Side-chain changes in a nanobody modelled against a Planctomycetales anti-sigma factor antagonist

The surface covered by the binder consisted of helical segments and an adjoining loop on the anti-sigma factor antagonist of a Planctomycetales bacterium. It presented aliphatic side chains alongside polar and charged ones. The binder was a nanobody (VHH) of 117 residues.

Target sequence, possibly one domain of the protein: MTDYQRFDVRKSGEITIVDVKAKELSELDYQEQLRDELTDLVATTSPQRLVLSLKSVEFMGSNAIGILVDVRKAVHEYGGQLILCDLQRNVRMSFKVLNLEGTLFKICDTESEALNAFA

Starting nanobody sequence: QVQLQESGGGLVQPGGSLRLSCAASGSDSIILAMGWYRQAPGKQRELVAAISDEGTTNYADSVKGRFTISRDNAKNTVYLQMNSLKPEDTAVYYCTAVYLDRLVIYWGQGTQVTVSS

All structures were computer models, and every binding outcome was predicted from them rather than measured. Residues are numbered sequentially along each chain, without an antibody numbering scheme.

In the starting complex, CDR1 residue L32 lay against target V69 and L104, and framework Y37 hydrogen-bonded to target N99. In CDR2, S52 met target T103 and L104, and T56 met target T103. Binder D53 and E54 formed salt bridges with target R72, and E54 also hydrogen-bonded to target H76. In CDR3, L103 rested on target S62 and I65, and I105 on target L98. Each variant was built from and compared with the best design so far, termed the parent.

1. R102D, computed against the starting design, was positive for binding. This CDR3 position made no lasting contact with the target as either arginine or aspartate, and binder I105 lost its packing against target L98. The contacts therefore did not explain the gain, although the charge reversal may have acted at longer range. The variant became the parent.

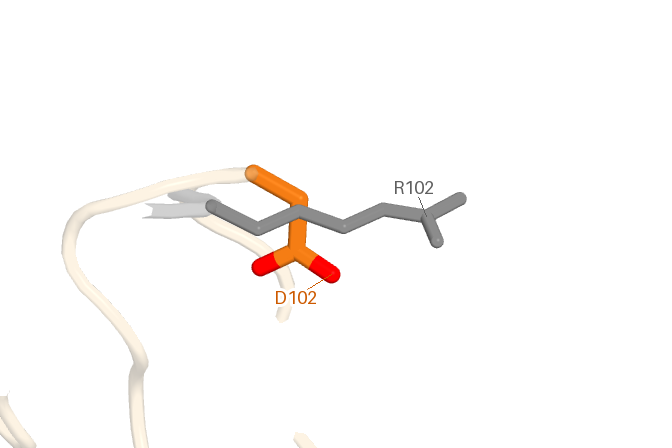
R102D, with no target residue near enough to draw; close-ups show old side chains in gray, new ones in orange and target residues in blue. In every panel, a dashed line is a polar contact in that particular model; the text follows the consensus of the predictions, so the two can differ.

2. S52E+T96D was predicted to bind far more weakly than the parent. Binder S52 had sat against target T103 and L104, while T96, in CDR3, had only grazed target N99. The variant could not be placed reliably on the target. Burying a carboxylate is costly and may have been the cause, but the two changes could not be separated. Neither was kept.

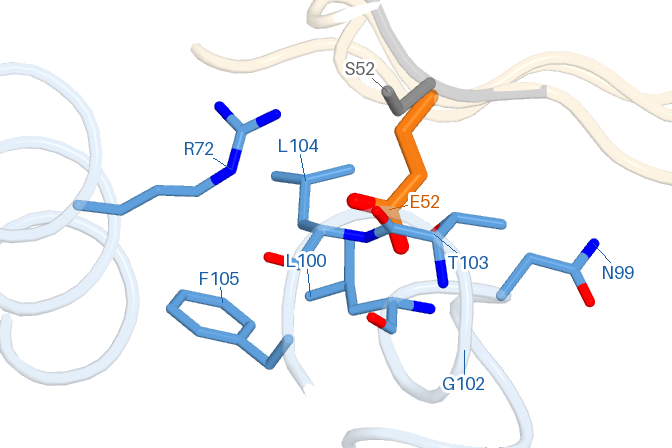
S52E laid onto the parent's pose, with target residues including R72, T103 and L104.

3. With L100R+L103I, predicted binding rose sharply. In CDR3, L100 had met target V69. Arginine kept that contact, lay against target G66, hydrogen-bonded to its backbone and formed a salt bridge with target D70, despite the like charge of target R35 nearby. Binder I103 retained target S62 and I65 and added G66, while binder S52 lost target L104. Arginine plausibly suited this site because its aliphatic stem could cover the helix while its tip reached polar partners, although its share of the gain was not isolated. Both changes were carried forward.

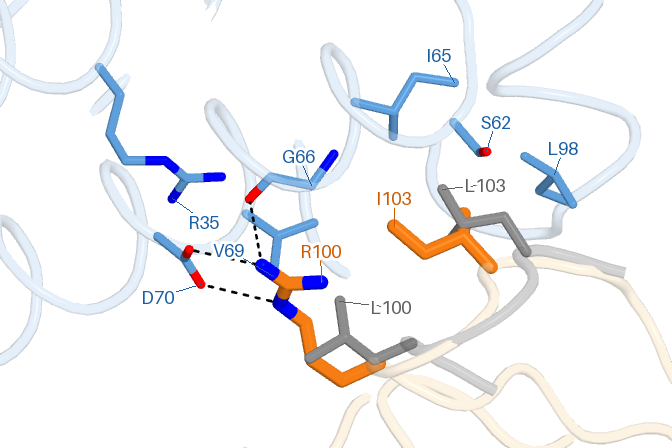
L100R+L103I, with target residues including R35, I65, G66, V69 and D70.

4. In the V104L variant, the binder's modelled hold on the target was much weaker. The original CDR3 valine had only brushed target L98, and with leucine no dependable complex emerged. So slight a contact did not account for the loss; the β-branched valine may instead have supported the loop's conformation. The parent was retained.

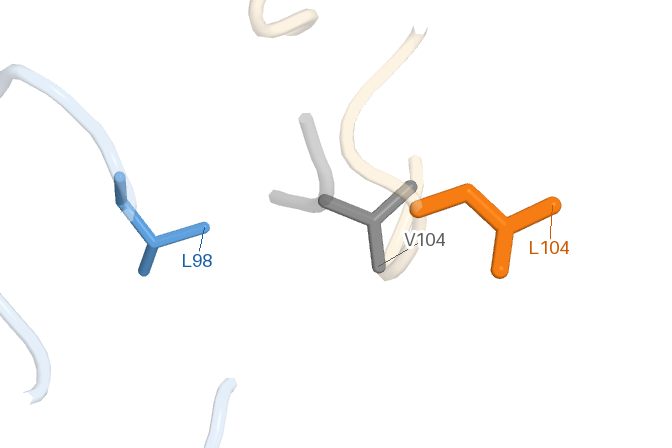
V104L laid onto the parent's pose, beside target L98.

5. The computed effect of T57Y on binding was negative. Threonine and tyrosine alike made only marginal contact with target G102 from this CDR2 position, but the surrounding interface shifted. Binder S52 regained target L104, T56 hydrogen-bonded to the backbone of target T103, and I103 reached target L98. Against this, binder D53 lost its salt bridge with target R72, E54 its packing against target H76, and R100 its packing against target V69. These losses apparently outweighed the gains, and the change was discarded.

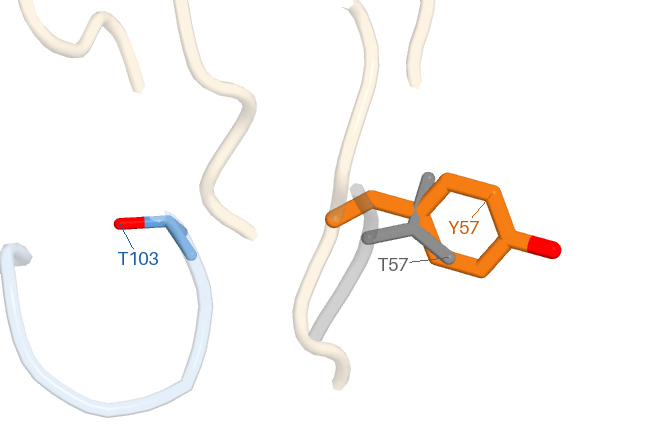
T57Y, with target T103.

6. N58P and the parent were about equivalent in predicted binding. The CDR2 asparagine had lain against target G102, and proline covered both G102 and T103. Binder I105 recovered target L98, but binder T56 lost target T103 and binder V98 lost target L98. Contacts seemed to have been redistributed without net benefit, and the parent stood.

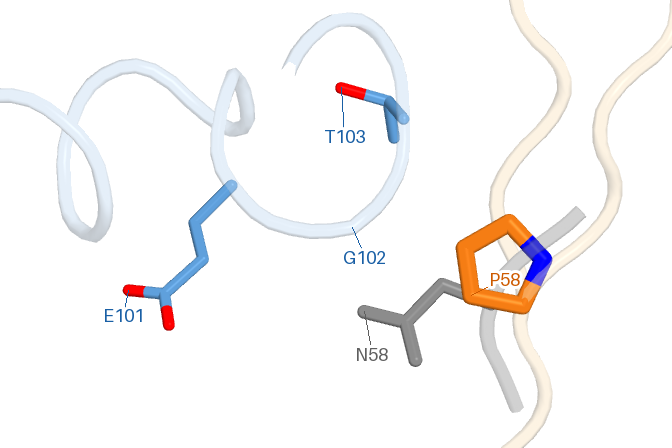
N58P, with target E101, G102 and T103.

7. For I105L, predicted binding went up. Isoleucine at this CDR3 position had only skimmed target V97, L98 and N99, whereas leucine settled against target L98, which binder V98 ceased to contact. Moving the branch point farther from the backbone may have let an equally hydrophobic side chain fit better. This variant became the parent.

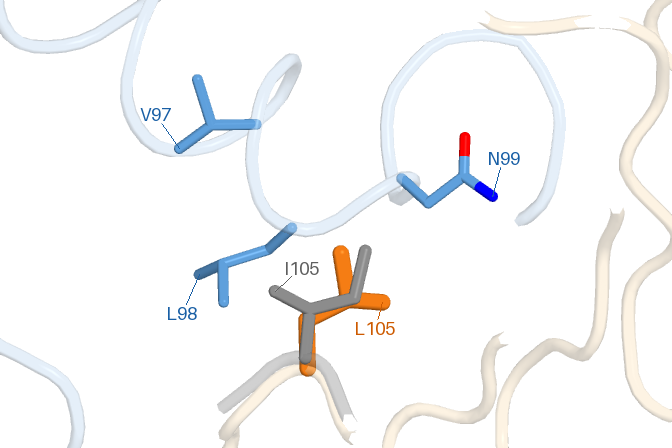
I105L, with target V97, L98 and N99.

8. The I30Y+A33V+I103L variant had a stronger modelled hold on the target. In CDR1, I30 had been at the fringe of target K73, and tyrosine found no steady partner. Binder A33 had scarcely reached target N99, T103 and L104, whereas valine lay firmly against T103 and L104. Leucine, restored at binder position 103, kept target S62 and I65 but gave up G66. Elsewhere, binder A50 gained target N99, and binder V98 replaced L105 against target L98. Better filling of the space beside the target loop by valine was a plausible explanation, but no change was tested alone. All three were carried forward.

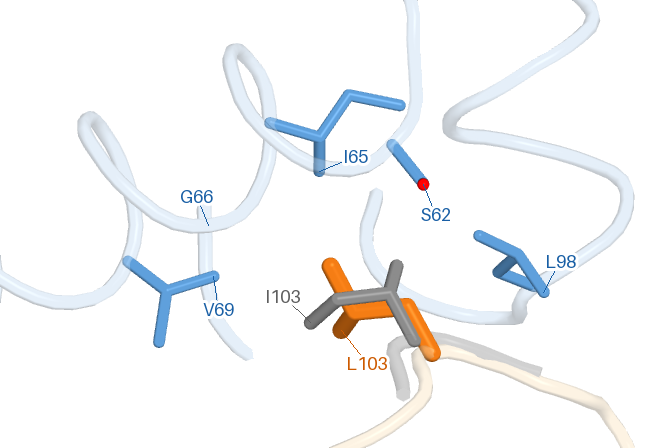
I103L, with target S62, I65, G66, V69 and L98.

9. V98L was computed to be essentially neutral for binding. Valine at this CDR3 position had contacted target L98, and leucine extended the contact to target L100. The site appeared to accept either aliphatic residue without rewarding the extra carbon, so valine remained.

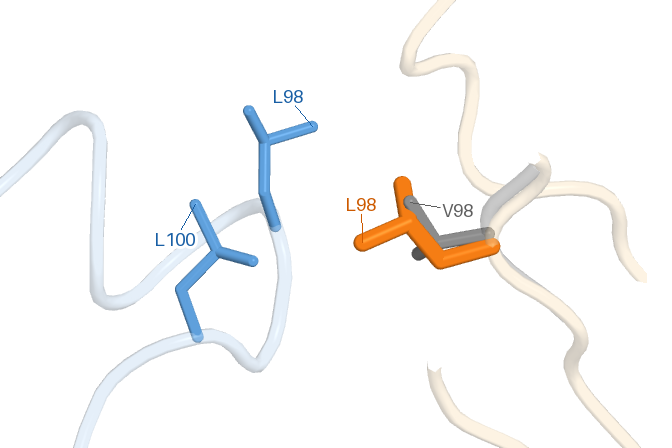
Binder change V98L, with target L98 and L100.

10. Relative to the parent, S52T was far weaker in predicted binding. Serine had contacted target T103, and threonine reached L104 as well. However, binder V33 lost both of those target residues, and binder D53 lost its salt bridge with target R72. The added methyl group appeared to crowd a tight site and displace its neighbours. Serine was kept.

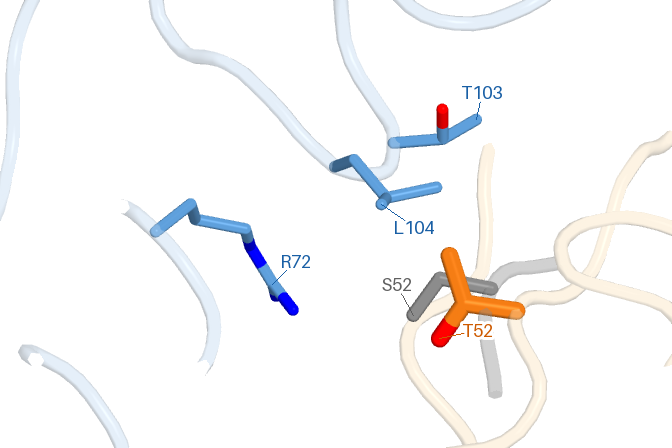
S52T, with target R72, T103 and L104.

11. On introducing D53Q, predicted binding went down. Aspartate had formed a salt bridge with target R72, whereas the neutral glutamine held no stable contact. Binder V33 also lost target L104, and binder E54 lost its hydrogen bond to target H76. The negative charge probably helped to anchor CDR2 against the basic side of the helix, and the change was dropped.

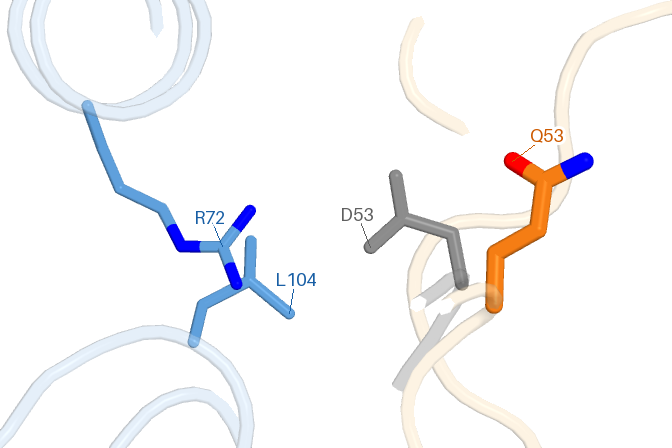
D53Q, with target R72 and L104.

12. In the L32I+E54R+L103N variant, the predicted hold on the target was greatly weakened. Binder L32 had covered target V69 and L104, E54 had engaged target R72 and H76, and L103 had covered target S62 and I65. Modelling no longer settled on a credible arrangement. A positive charge facing target R72 and a polar amide facing target I65 were both likely liabilities, but blame could not be assigned to any one change. The parent was retained.

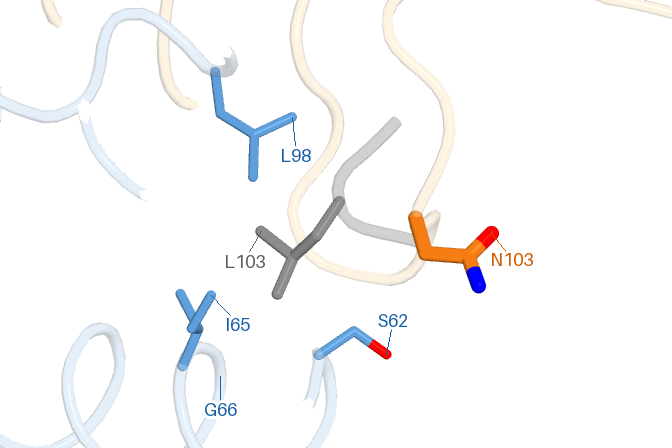
L103N laid onto the parent's pose, with target S62, I65, G66 and L98.

13. V33W gave a strongly negative computed outcome for binding. Valine had fitted against target T103 and L104, and with tryptophan the binder's position became uncertain. A site that had accommodated alanine and valine probably lacked room for an indole ring. Valine was kept.

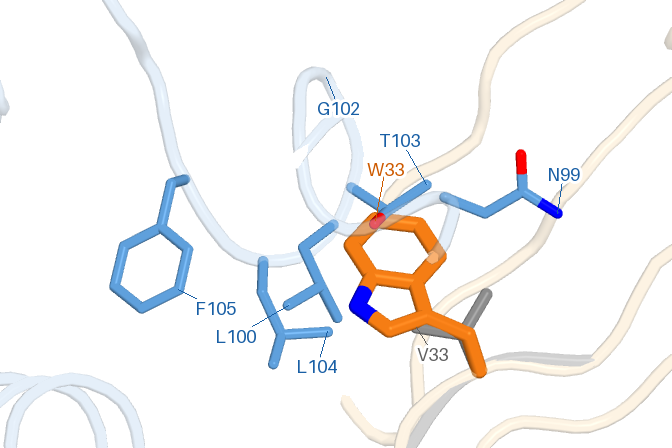
V33W laid onto the parent's pose, with target residues including N99, T103 and L104.

14. L32I+S52R+V98Y was expected to bind much more weakly than the parent. The replaced residues had contacted target V69 and L104 (binder L32), target T103 (binder S52) and target L98 (binder V98), and no trustworthy complex was obtained. Arginine at position 52 would put bulk where even threonine had been unfavourable, and positive charge near target R72, although the other changes may also have contributed. None was adopted.

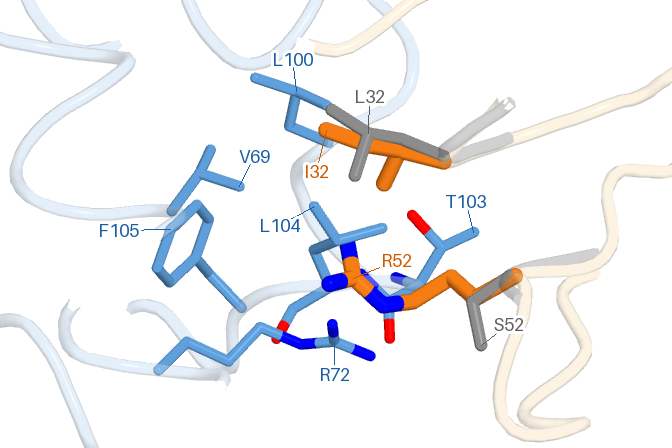
L32I and S52R laid onto the parent's pose, with target residues including V69, R72, T103 and L104.

15. With L103T, predicted binding fell steeply. Leucine had spanned target S62 and I65, while the shorter, more polar threonine contacted only S62. Since leucine and isoleucine had both reached target I65, hydrophobic cover of that residue appeared to be what this position supplied. The parent was unchanged.

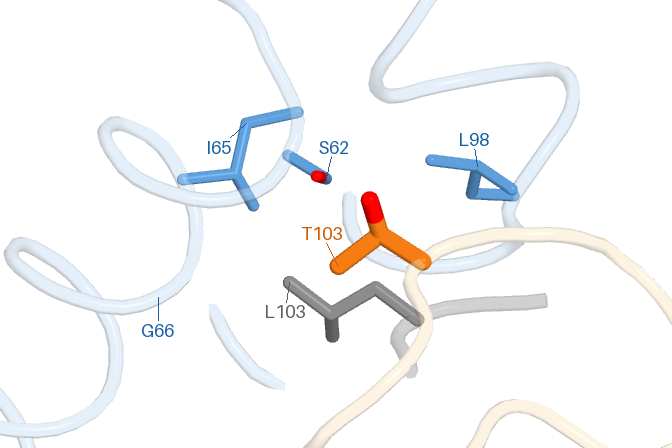
L103T, with target S62, I65, G66 and L98.

16. The modelled hold of L32G+I51L+S52T on the target was far weaker. Glycine removed the side chain that had bridged target V69 and L104, while binder I51, in CDR2, had lain only at the edge of target T103. No well-defined binding mode remained. Because S52T, beside target T103, had already caused a large loss alone, the result established little about the other two changes. The variant was discarded.

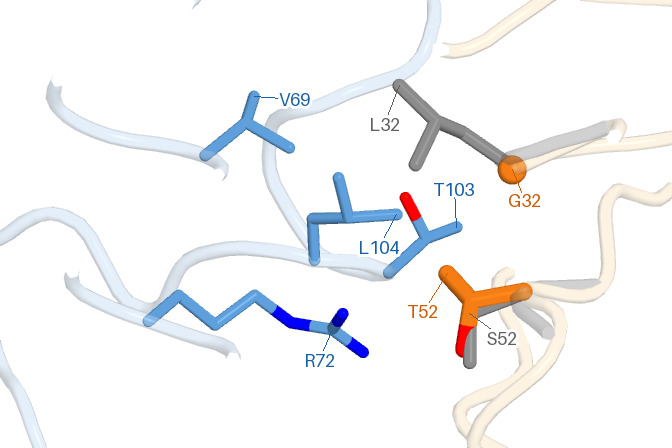
L32G and S52T laid onto the parent's pose, with target V69, R72, T103 and L104.

17. Computed against the parent, S52L was markedly negative for binding. Like threonine, leucine added target L104 to the serine's contact with target T103, while binder V33 lost both and binder D53 lost target R72. New salt bridges from binder D53 and E54 to target K73, and a contact between binder L32 and target L100, did not compensate. The recurring losses supported the inference that a larger residue here pushed the neighbouring side chains out of register. Serine again remained.

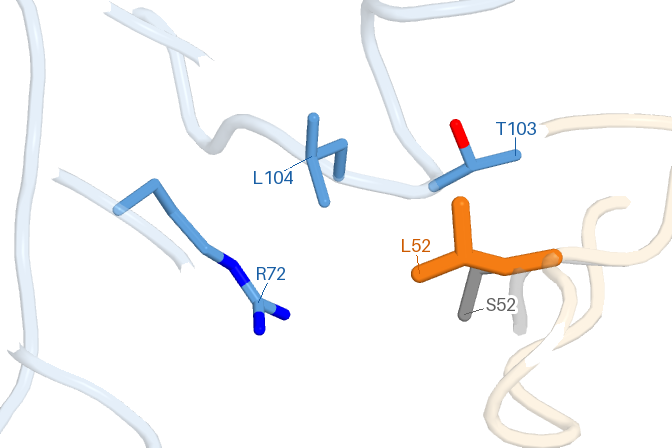
S52L, with target R72, T103 and L104.

18. I51L was roughly equivalent to the parent in predicted binding. The isoleucine's faint contact with target T103 disappeared with leucine. Binder E54 gained packing against target R72, and binder L103 lost target S62 but kept I65. Position 51 seemed to contribute little directly, and the change was not carried forward.

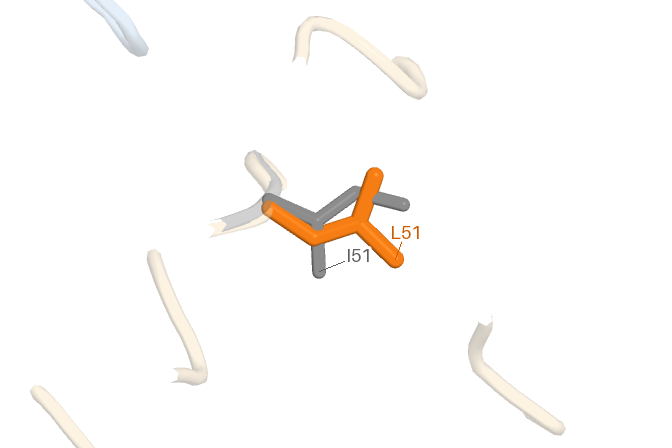
I51L, with no target residue close enough to be drawn.

The best design overall was variant 8, which differed from the start by I30Y+A33V+L100R+R102D+I105L. It was predicted to bind far more strongly than the starting nanobody, and its interface was modelled with confidence.

Final nanobody sequence: QVQLQESGGGLVQPGGSLRLSCAASGSDSYILVMGWYRQAPGKQRELVAAISDEGTTNYADSVKGRFTISRDNAKNTVYLQMNSLKPEDTAVYYCTAVYRDDLVLYWGQGTQVTVSS

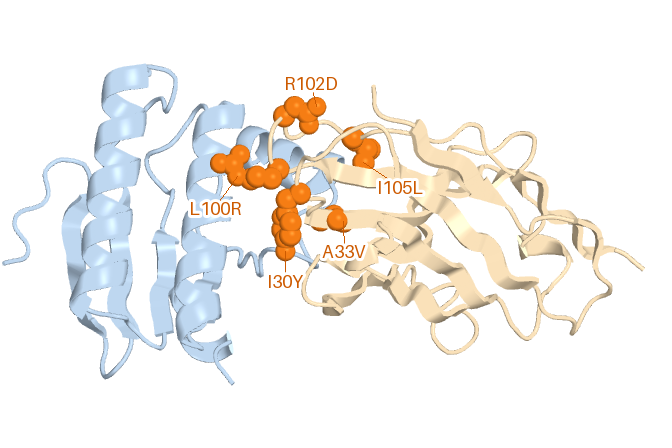
The final complex, with the target in pale blue, the binder in pale orange and side chains that differ from the start as orange spheres.

Taken together, the predictions favoured a binder with aliphatic side chains over the target's hydrophobic residues: leucine at binder position 32 against target V69 and L104, leucine or isoleucine at 103 against target I65, and valine or leucine at 98 beside target L98. They favoured acidic residues at binder positions 53 and 54, facing target R72 and H76, and arginine at 100, reaching across target G66 to D70. Of these charged residues, only D53 was tested alone. The target loop was held by binder Y37 and A50 at N99, and by binder V33, S52 and T56 at T103, where compact side chains at 33 and 52 appeared necessary. Binder D102 and L105 each improved predicted binding, although neither made a steady contact in the final model.

The predictions disfavoured anything tried that was larger than serine at binder position 52, tryptophan at 33, a short polar residue at 103 and removal of the charge at 53. They also disfavoured tyrosine at 57 and leucine at 104, despite the peripheral location of both. An added contact tended not to help when it displaced the packing and salt bridges already in place.